# Reshaping a minibinder's interface with a Mesonia PH domain-containing protein

The target is a PH domain-containing protein from Mesonia, and the sequence used here may be just one domain of it. Its binding site is mostly helical, with aromatic and aliphatic side chains lying among charged ones.

Target sequence: MNDKSQAIFLHDDEHNISHKRNTNELEHWVSHLIFIQKEINYLHKLCKAYKGKEYYFLTIELDRKNIQNQQLISTLDKYSKSRDLLNECDDMECDRLFIHHHEIYRSKYFRFISEYREIKENLFNLIT

Starting binder: MTAEERIEVVEEIARNIRKPLENFDESSYYHDEIRMFIKFLEKLAAKMKKENERRRRRRGRDRR

This is the structural model for those sequences.
């Protein structure tokens, strides 16, 4: 609709490359978080096979991470849907905005992964 | 929970994690991390089995 009233806009090649990379990356993030949801459930089961306050605290951390994981999947699904609007980008600032927003989601994803990895390492050290 | 039951929980987790891994693209950058976790679980189960066998053998000797 809005694009019919505007002059021809030629997207920058580097922006198009970034959008393609970001699409693939987002698909991988969502697939990974879905797997982590299963992994968290199994780690929870493993913690319950042992007794001690450290295992109890880990179950609390895992429950919190499970909630964060579900929230992040929901956030990334909404972001993925909003990327359909890339077809309606009609200036370079629109392209730059999507690229910037992707960097924000990348930071959220890697922070979650880093924090979750620390929980897994704590559990592994406690069992061994 | 018994030692045997605890071993089964670990082995069940390894089997269930391995199943979805077969559906993932091997080029995925998190594939190696998941594989390392499977290896850890398999090593843990093997260690638990050896300890359980040693405990059973000690109890058999003590009864003689």
């Amino acid at each position: 609709m809005n694009d019919k009233s505007q002059a021809i806009f030629l997207h920058d090649d580097e922006h198009n490359i970034s959008h393609k990379r970001n699409t693939n990356e987002l698909e991988h993030w969502v697939s990974h978080l879905i797997f982590i949801q299963k992994e968290i459930n199994y780690l929870h089961k493993l913690c319950k096979a042992y007794k001690g306050k450290e295992y109890y605290f880990l179950t609390i951390e895992l429950d919190r991470k499970n909630i964060q994981n579900q929230q992040l999947i929901s956030t990334l699904d909404k972001y993925s849907k909003s990327r359909d609007l890339l077809n309606e980008c009609d200036d370079m600032e629109c392209d730059r905005l999507f690229i910037h927003h992707h960097e924000i989601y990348r930071s959220k994803y890697f922070r979650f992964i880093s924090e979750y990895r620390e929980i897994k390492e704590n559990l592994f050290n406690l069992i061994t | 929970m018994t030692a045997e039951e605890r071993i089964e929980v670990v082995e069940e987790i390894a089997r269930n994690i391995r199943k979805p891994l077969e559906n993932f693209d091997e080029s995925s950058y998190y594939h190696d991390e998941i594989r390392m976790f499977i290896k850890f679980l398999e090593k843990l189960a093997a260690k638990m089995k050896k300890e359980n066998e040693r405990r059973r053998r000690r109890r058999g000797r003590d009864r003689r």

The binder has 64 residues and meets the target through two helices and the loop between them. Each candidate carries one or more substitutions in the binder and is compared with the template, the best design so far. All structures and outcomes here are computed, and none has been checked by experiment.

## The polar contacts and their neighbors

The first candidate is p.Val9Asn/p.Tyr30Asp/p.Met48Phe. In the starting binder, Val9 on helix 1 rests against target Lys45. On helix 2, Tyr30 lies against target His28 and His32, while Met48 only grazes target Tyr50. This candidate comes out far behind in the prediction, with no reliable binding pose. Replacing two packing side chains with small polar ones may remove useful nonpolar surface, but the three effects cannot be separated.

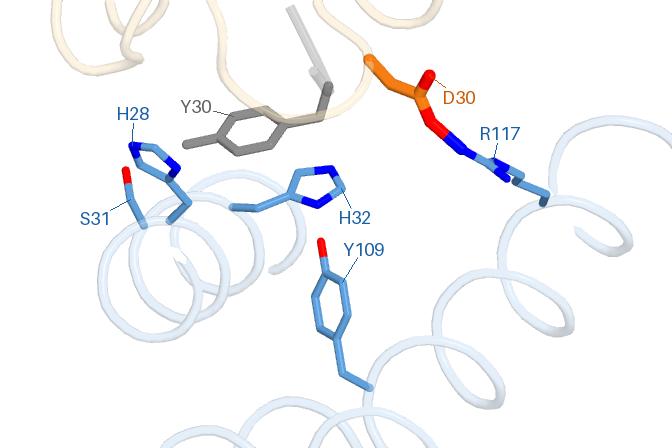
The p.Tyr30Asp substitution near target His28, His32 and Arg117, with the old side chain gray, the new one orange and target residues blue. Only one of the repeated predictions is pictured each time, with dashes for its possible hydrogen bonds; only those that persist from model to model count as bonds in the text.

Binder Glu33, on helix 2, forms salt bridges with target Arg117 and Lys120. With p.Glu33Met, the design falls behind in the prediction and cannot be placed confidently on the target. Methionine has similar reach but no charge, so the likely cost is leaving those basic residues without their partner.

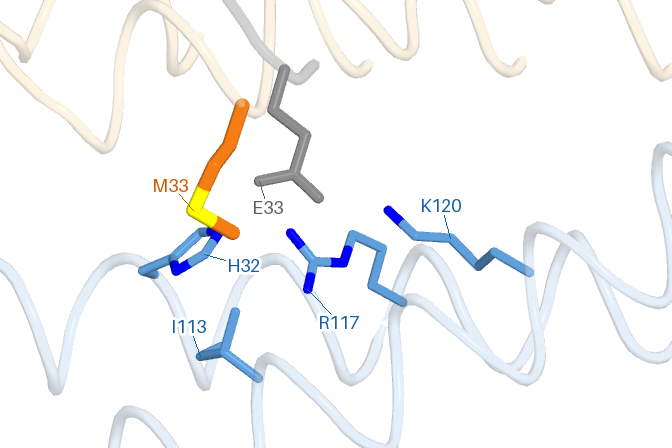
The p.Glu33Met substitution beside target Arg117 and Lys120.

In p.Val10Glu/p.Asn16His/p.Glu33Tyr, the same glutamate changes along with binder Val10, which brushes target Leu46, and binder Asn16, which packs against and hydrogen-bonds to target Tyr42. The prediction puts this candidate far behind, and its pose is uncertain. Losing the acid at position 33 is a plausible contributor, though either helix 1 substitution could add to the loss.

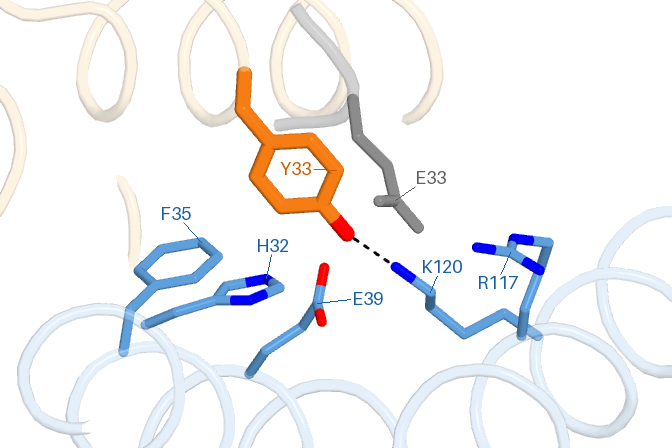
The p.Glu33Tyr substitution with target His32, Arg117 and Lys120.

Near the start of helix 1, binder Arg6 hydrogen-bonds to the backbone of target Ala49 and leans on both Ala49 and Tyr50. The p.Arg6Leu candidate comes out about level, so the template stays. Leucine cannot make the hydrogen bond but still touches Tyr50, which suggests that nonpolar contact is enough at this edge.

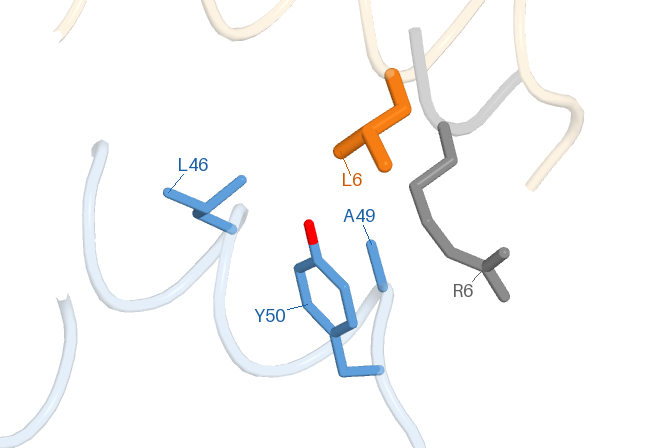
The p.Arg6Leu substitution near target Ala49 and Tyr50.

## The packing faces of the helices

The p.Phe37Met/p.Phe40Trp/p.Leu44Asn candidate alters successive turns of helix 2. Binder Phe37 contacts target Glu39, Leu43 and Phe124, Phe40 contacts target Phe124 and Thr128, and Leu44 contacts target Ile127. It ends up behind in the prediction, without a dependable pose. A bulkier ring and a new polar group may fit this largely nonpolar patch poorly, but no single substitution can be blamed.

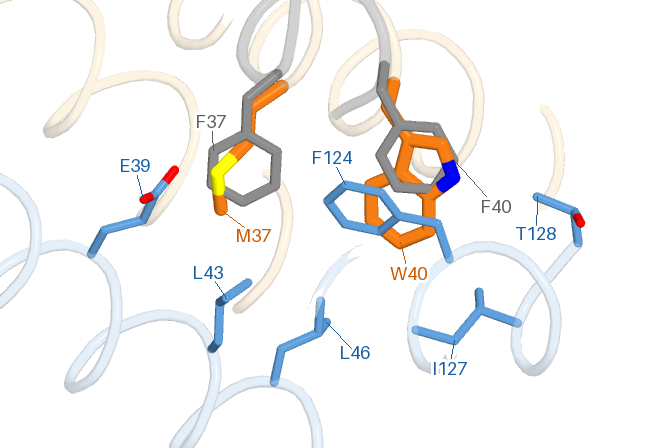
The p.Phe37Met and p.Phe40Trp substitutions near target Leu43, Phe124 and Thr128.

Binder Ile13 sits on helix 1 against target Tyr42 and Leu46. Shortening it with p.Ile13Val brings the design out ahead in the prediction, and this becomes the template. Valine keeps the Tyr42 contact, while binder Val9 gains contact with target Ala49 and binder Glu12 with target Lys45. The smaller side chain may let the helix settle more comfortably, even though binder Tyr30 loses target His28 and Glu33 loses its bridge to target Lys120.

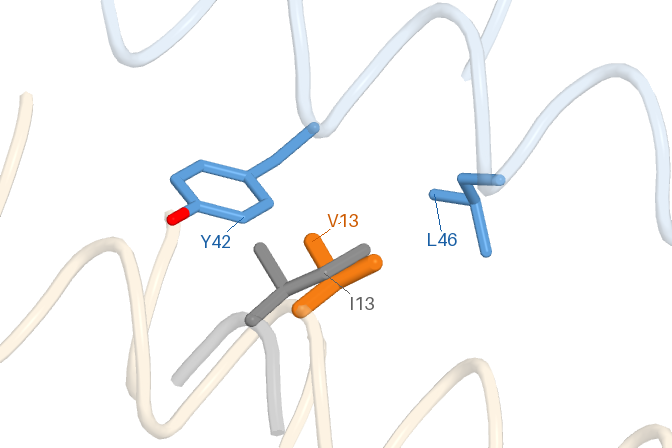
The p.Ile13Val substitution beside target Tyr42 and Leu46.

One turn along, p.Asn16Met replaces a binder asparagine that packs against target Tyr42 in the new template. It comes out behind in the prediction. Methionine still touches Tyr42, and binder Glu12 stops packing against target Lys45, but these small differences do not clearly explain the result.

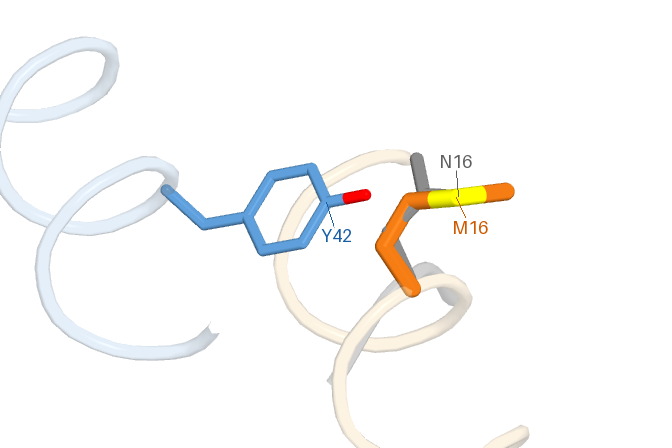
The p.Asn16Met substitution next to target Tyr42.

Next is p.Arg6Glu/p.Val10Ser/p.Phe24Trp. Binder Arg6 holds the target's Ala49 backbone and touches Tyr50, Val10 skims target Leu46 and Tyr50, and the loop residue Phe24 rests on target His32. The prediction places the candidate behind the template and offers no trustworthy pose. Since leucine is tolerated at position 6, losing arginine alone is an unlikely explanation. The new negative charge, the serine or the larger loop ring could each matter.

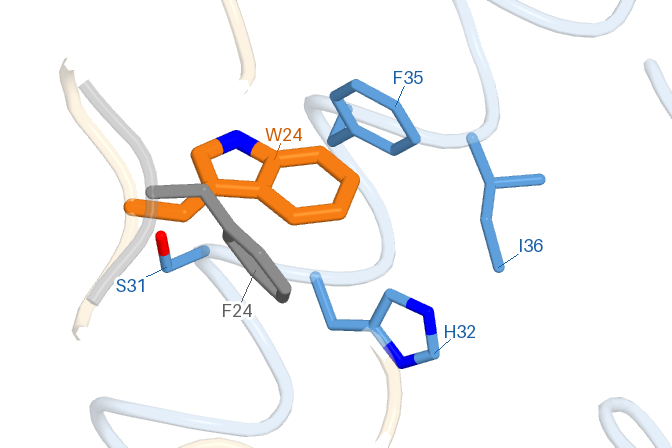
The p.Phe24Trp substitution, laid onto the earlier design's pose, near target Ser31, His32 and Phe35.

On helix 2, binder Phe40 lies against target Phe124 and Thr128. The p.Phe40Lys candidate comes out far ahead in the prediction and takes over as the template, keeping Val13. Lysine retains the Phe124 contact, and its neighbors gain new ones: binder Leu41 with target Phe124, and binder Phe37 with target Lys120. Binder Ser28 also hydrogen-bonds to target His28. A flexible chain can lay its carbons against a ring while keeping its charge in water, and may let the helix sit better than a rigid phenyl group does.

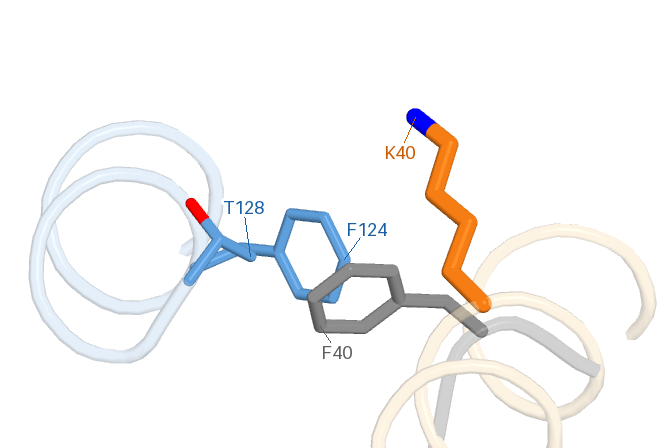
The p.Phe40Lys substitution beside target Phe124 and Thr128.

## The loop and helix 2

The p.Asn16Gln/p.Phe24Leu/p.Leu44Ser candidate spans the binder. In the template, Asn16 touches target Tyr42, Phe24 touches target His28, Ser31 and His32, and Leu44 touches target Ile127 and Thr128. It finishes roughly even in the prediction and is not carried forward. Gln16 adds a hydrogen bond to Tyr42, Leu24 meets target Ser31 and Phe35, and Ser44 makes only faint contact. Helix 1 gains contacts with target Tyr50 but loses its salt bridge to target Lys45, so gains and losses may cancel.

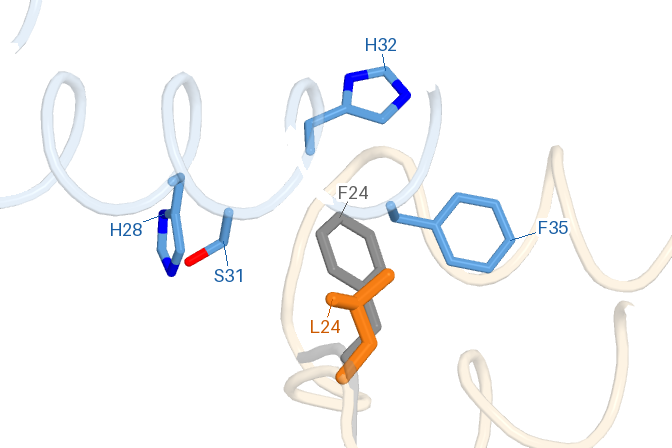
The p.Phe24Leu substitution among target His28, Ser31, His32 and Phe35.

Binder Glu33 now pairs with target Arg117 alone, and p.Glu33Asp shortens it by one carbon. The candidate comes out behind in the prediction. Aspartate keeps the salt bridge, but binder Phe24 shifts from target His28 and His32 to Phe35, and binder Pro20 loses target Lys38. Making the bridge with a shorter arm may pull the binder out of position, so length seems to matter as well as charge.

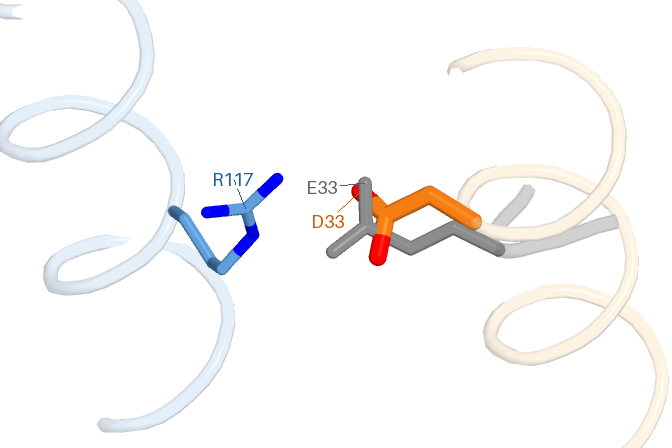
The p.Glu33Asp substitution facing target Arg117.

The adjacent binder residue, Ile34, packs against target Phe35. Enlarging it through p.Ile34Phe leaves the design far behind in the prediction. The ring reaches target His32, Phe35, Ile36 and Glu39, yet binder Phe24 and Ser28 lose target His28, and binder Tyr30 loses target Ile113. It probably acts as a wedge, gaining contacts for itself at its neighbors' expense.

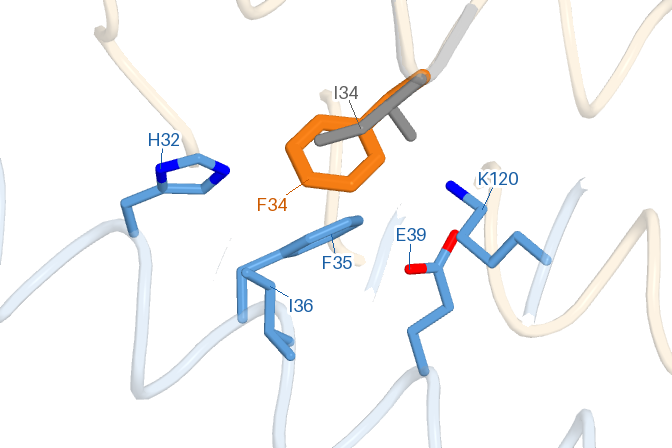
The p.Ile34Phe substitution among target His32, Phe35, Ile36 and Glu39.

Further down helix 2, p.Leu44Met replaces the binder leucine that rests on target Ile127 and Thr128. The prediction ranks it far behind the template. Methionine keeps those contacts and adds target Phe124, but binder Leu41 loses Phe124 and binder Val13 loses target Leu46. The longer chain may intrude on space that Leu41 uses.

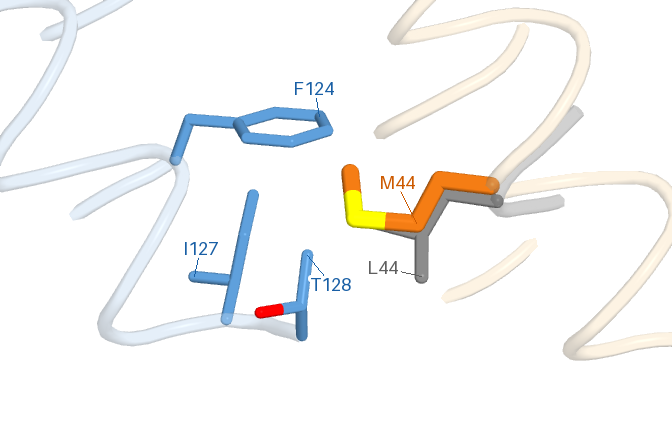
The p.Leu44Met substitution near target Phe124, Ile127 and Thr128.

The p.Leu44Ile candidate swaps that leucine, with its Ile127 and Thr128 contacts, for an isomer. It too comes out far behind in the prediction. Isoleucine also reaches target Phe124, while distant contacts with target His28 and Ile113 disappear. Since the candidate containing Ser44 holds level, the trouble may be misplaced bulk that shifts the binder, more than the absence of leucine.

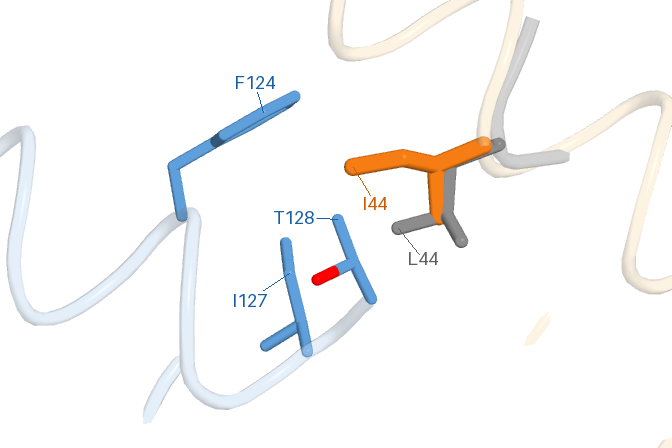
The p.Leu44Ile substitution near target Phe124, Ile127 and Thr128.

## Around the target's Phe35 and His32

In p.Asn16Gly/p.Leu21Phe/p.Phe37Ser, two binder side chains shrink and one grows. Asn16 contacts target Tyr42, Leu21 hardly reaches target Phe35, and Phe37 contacts target Leu43, Lys120 and Phe124. The combination comes out ahead in the prediction and becomes the template. Phe21 now packs against Phe35, as does binder Phe24, while Gly16 only grazes Tyr42 and Ser37 retains Phe124. Better aromatic packing and less bulk elsewhere could both help, but the credit belongs to the three substitutions together.

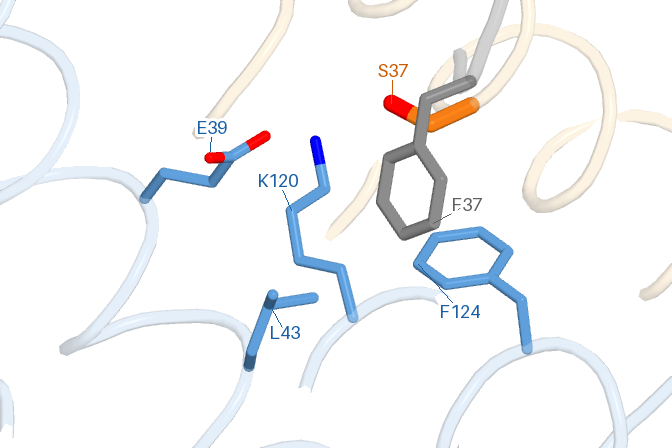
The p.Phe37Ser substitution with target Glu39, Leu43, Lys120 and Phe124.

Binder Pro20, late in helix 1, touches target Phe35 and Lys38. With p.Pro20Ala the prediction is essentially tied, and the template keeps its proline. Alanine preserves both contacts, suggesting that a small nonpolar side chain serves here without proline's ring.

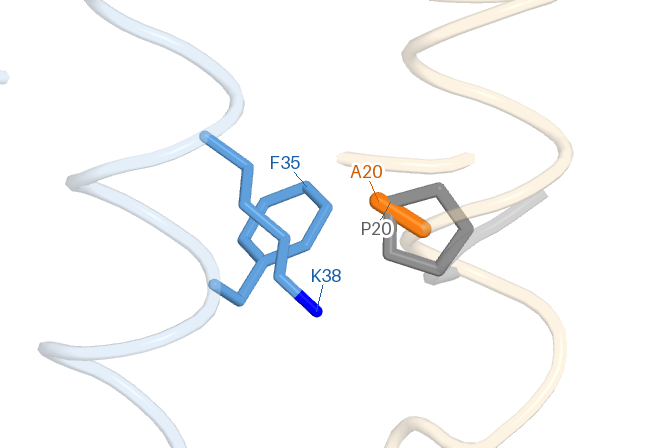
The p.Pro20Ala substitution beside target Phe35 and Lys38.

The p.Phe21Ile/p.Tyr30Glu/p.Leu44Glu candidate changes binder Phe21, which lies on target Phe35, Tyr30, which spans target His32, Ile113 and Arg117, and Leu44, which meets target Ile127. It drops behind in the prediction. Ile21 makes no lasting contact, and Glu44 scarcely reaches the target. Glu30 hydrogen-bonds to target His28 and keeps His32 but gives up Ile113 and Arg117. The new polar contact may not repay the lost packing, though the individual effects are unresolved.

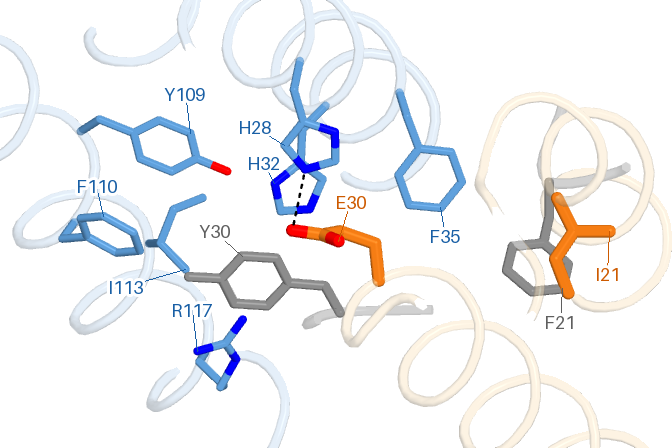
The p.Tyr30Glu and p.Phe21Ile substitutions near target His28, His32, Phe35, Ile113 and Arg117.

On its own, p.Tyr30Ile removes the binder ring that spans target His32, Ile113 and Arg117. This candidate comes out far behind in the prediction. Isoleucine reaches only His32, and binder Phe21 loses target Phe35. Being hydrophobic is apparently not enough here, and tyrosine's length and flat face probably let it cover both sides of this patch.

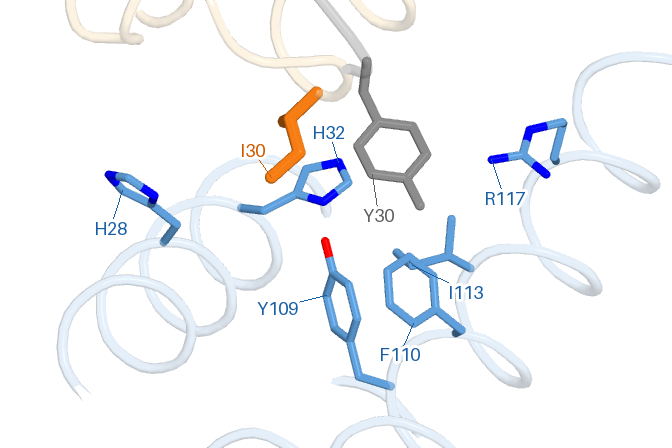
The p.Tyr30Ile substitution near target His32, Ile113 and Arg117.

## What the target asks of a binder

The best design overall carries p.Ile13Val/p.Asn16Gly/p.Leu21Phe/p.Phe37Ser/p.Phe40Lys. It comes out far ahead of the starting binder in the prediction, with a confidently modelled interface.

Final binder: MTAEERIEVVEEVARGIRKPFENFDESSYYHDEIRMSIKKLEKLAAKMKKENERRRRRRGRDRR

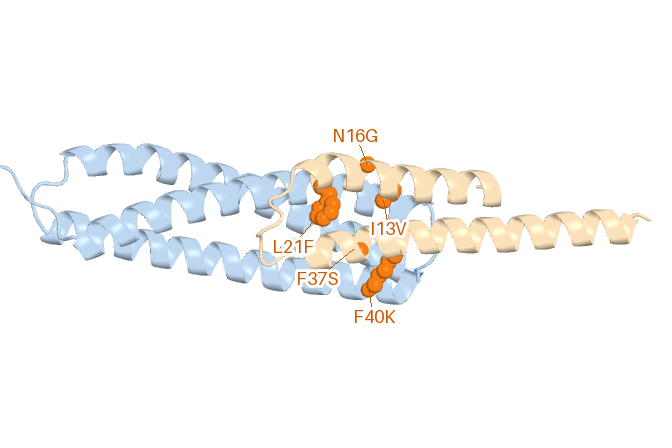
The whole final complex, with the target pale blue, the binder pale orange and the side chains that differ from the start as orange spheres.

The predictions favor a binder that surrounds target Phe35 with nonpolar side chains, here Ile17, Pro20, Phe21, Phe24 and Ile34. Alanine serves as well as proline at binder position 20, and isoleucine is preferred to a ring at 34. Nearby, they favor tyrosine at position 30, spanning target His32, Ile113 and Arg117, and glutamate at 33, with the charge and reach to pair with Arg117.

Elsewhere the predictions favor modest bulk: valine at binder position 13 against target Tyr42 and Leu46, a flexible lysine at 40 beside target Phe124, and leucine over methionine or isoleucine at 44 against target Ile127. Gly16, Phe21 and Ser37 are supported only as a set, and position 6 accepts arginine or leucine.

The changes to avoid, on this computed evidence, are removing or shortening the acid at binder position 33, giving up the ring at 30, putting methionine at 16, and adding or redistributing bulk at 34 and 44. A side chain that touches more of this target often does so while the rest of the interface loses its fit.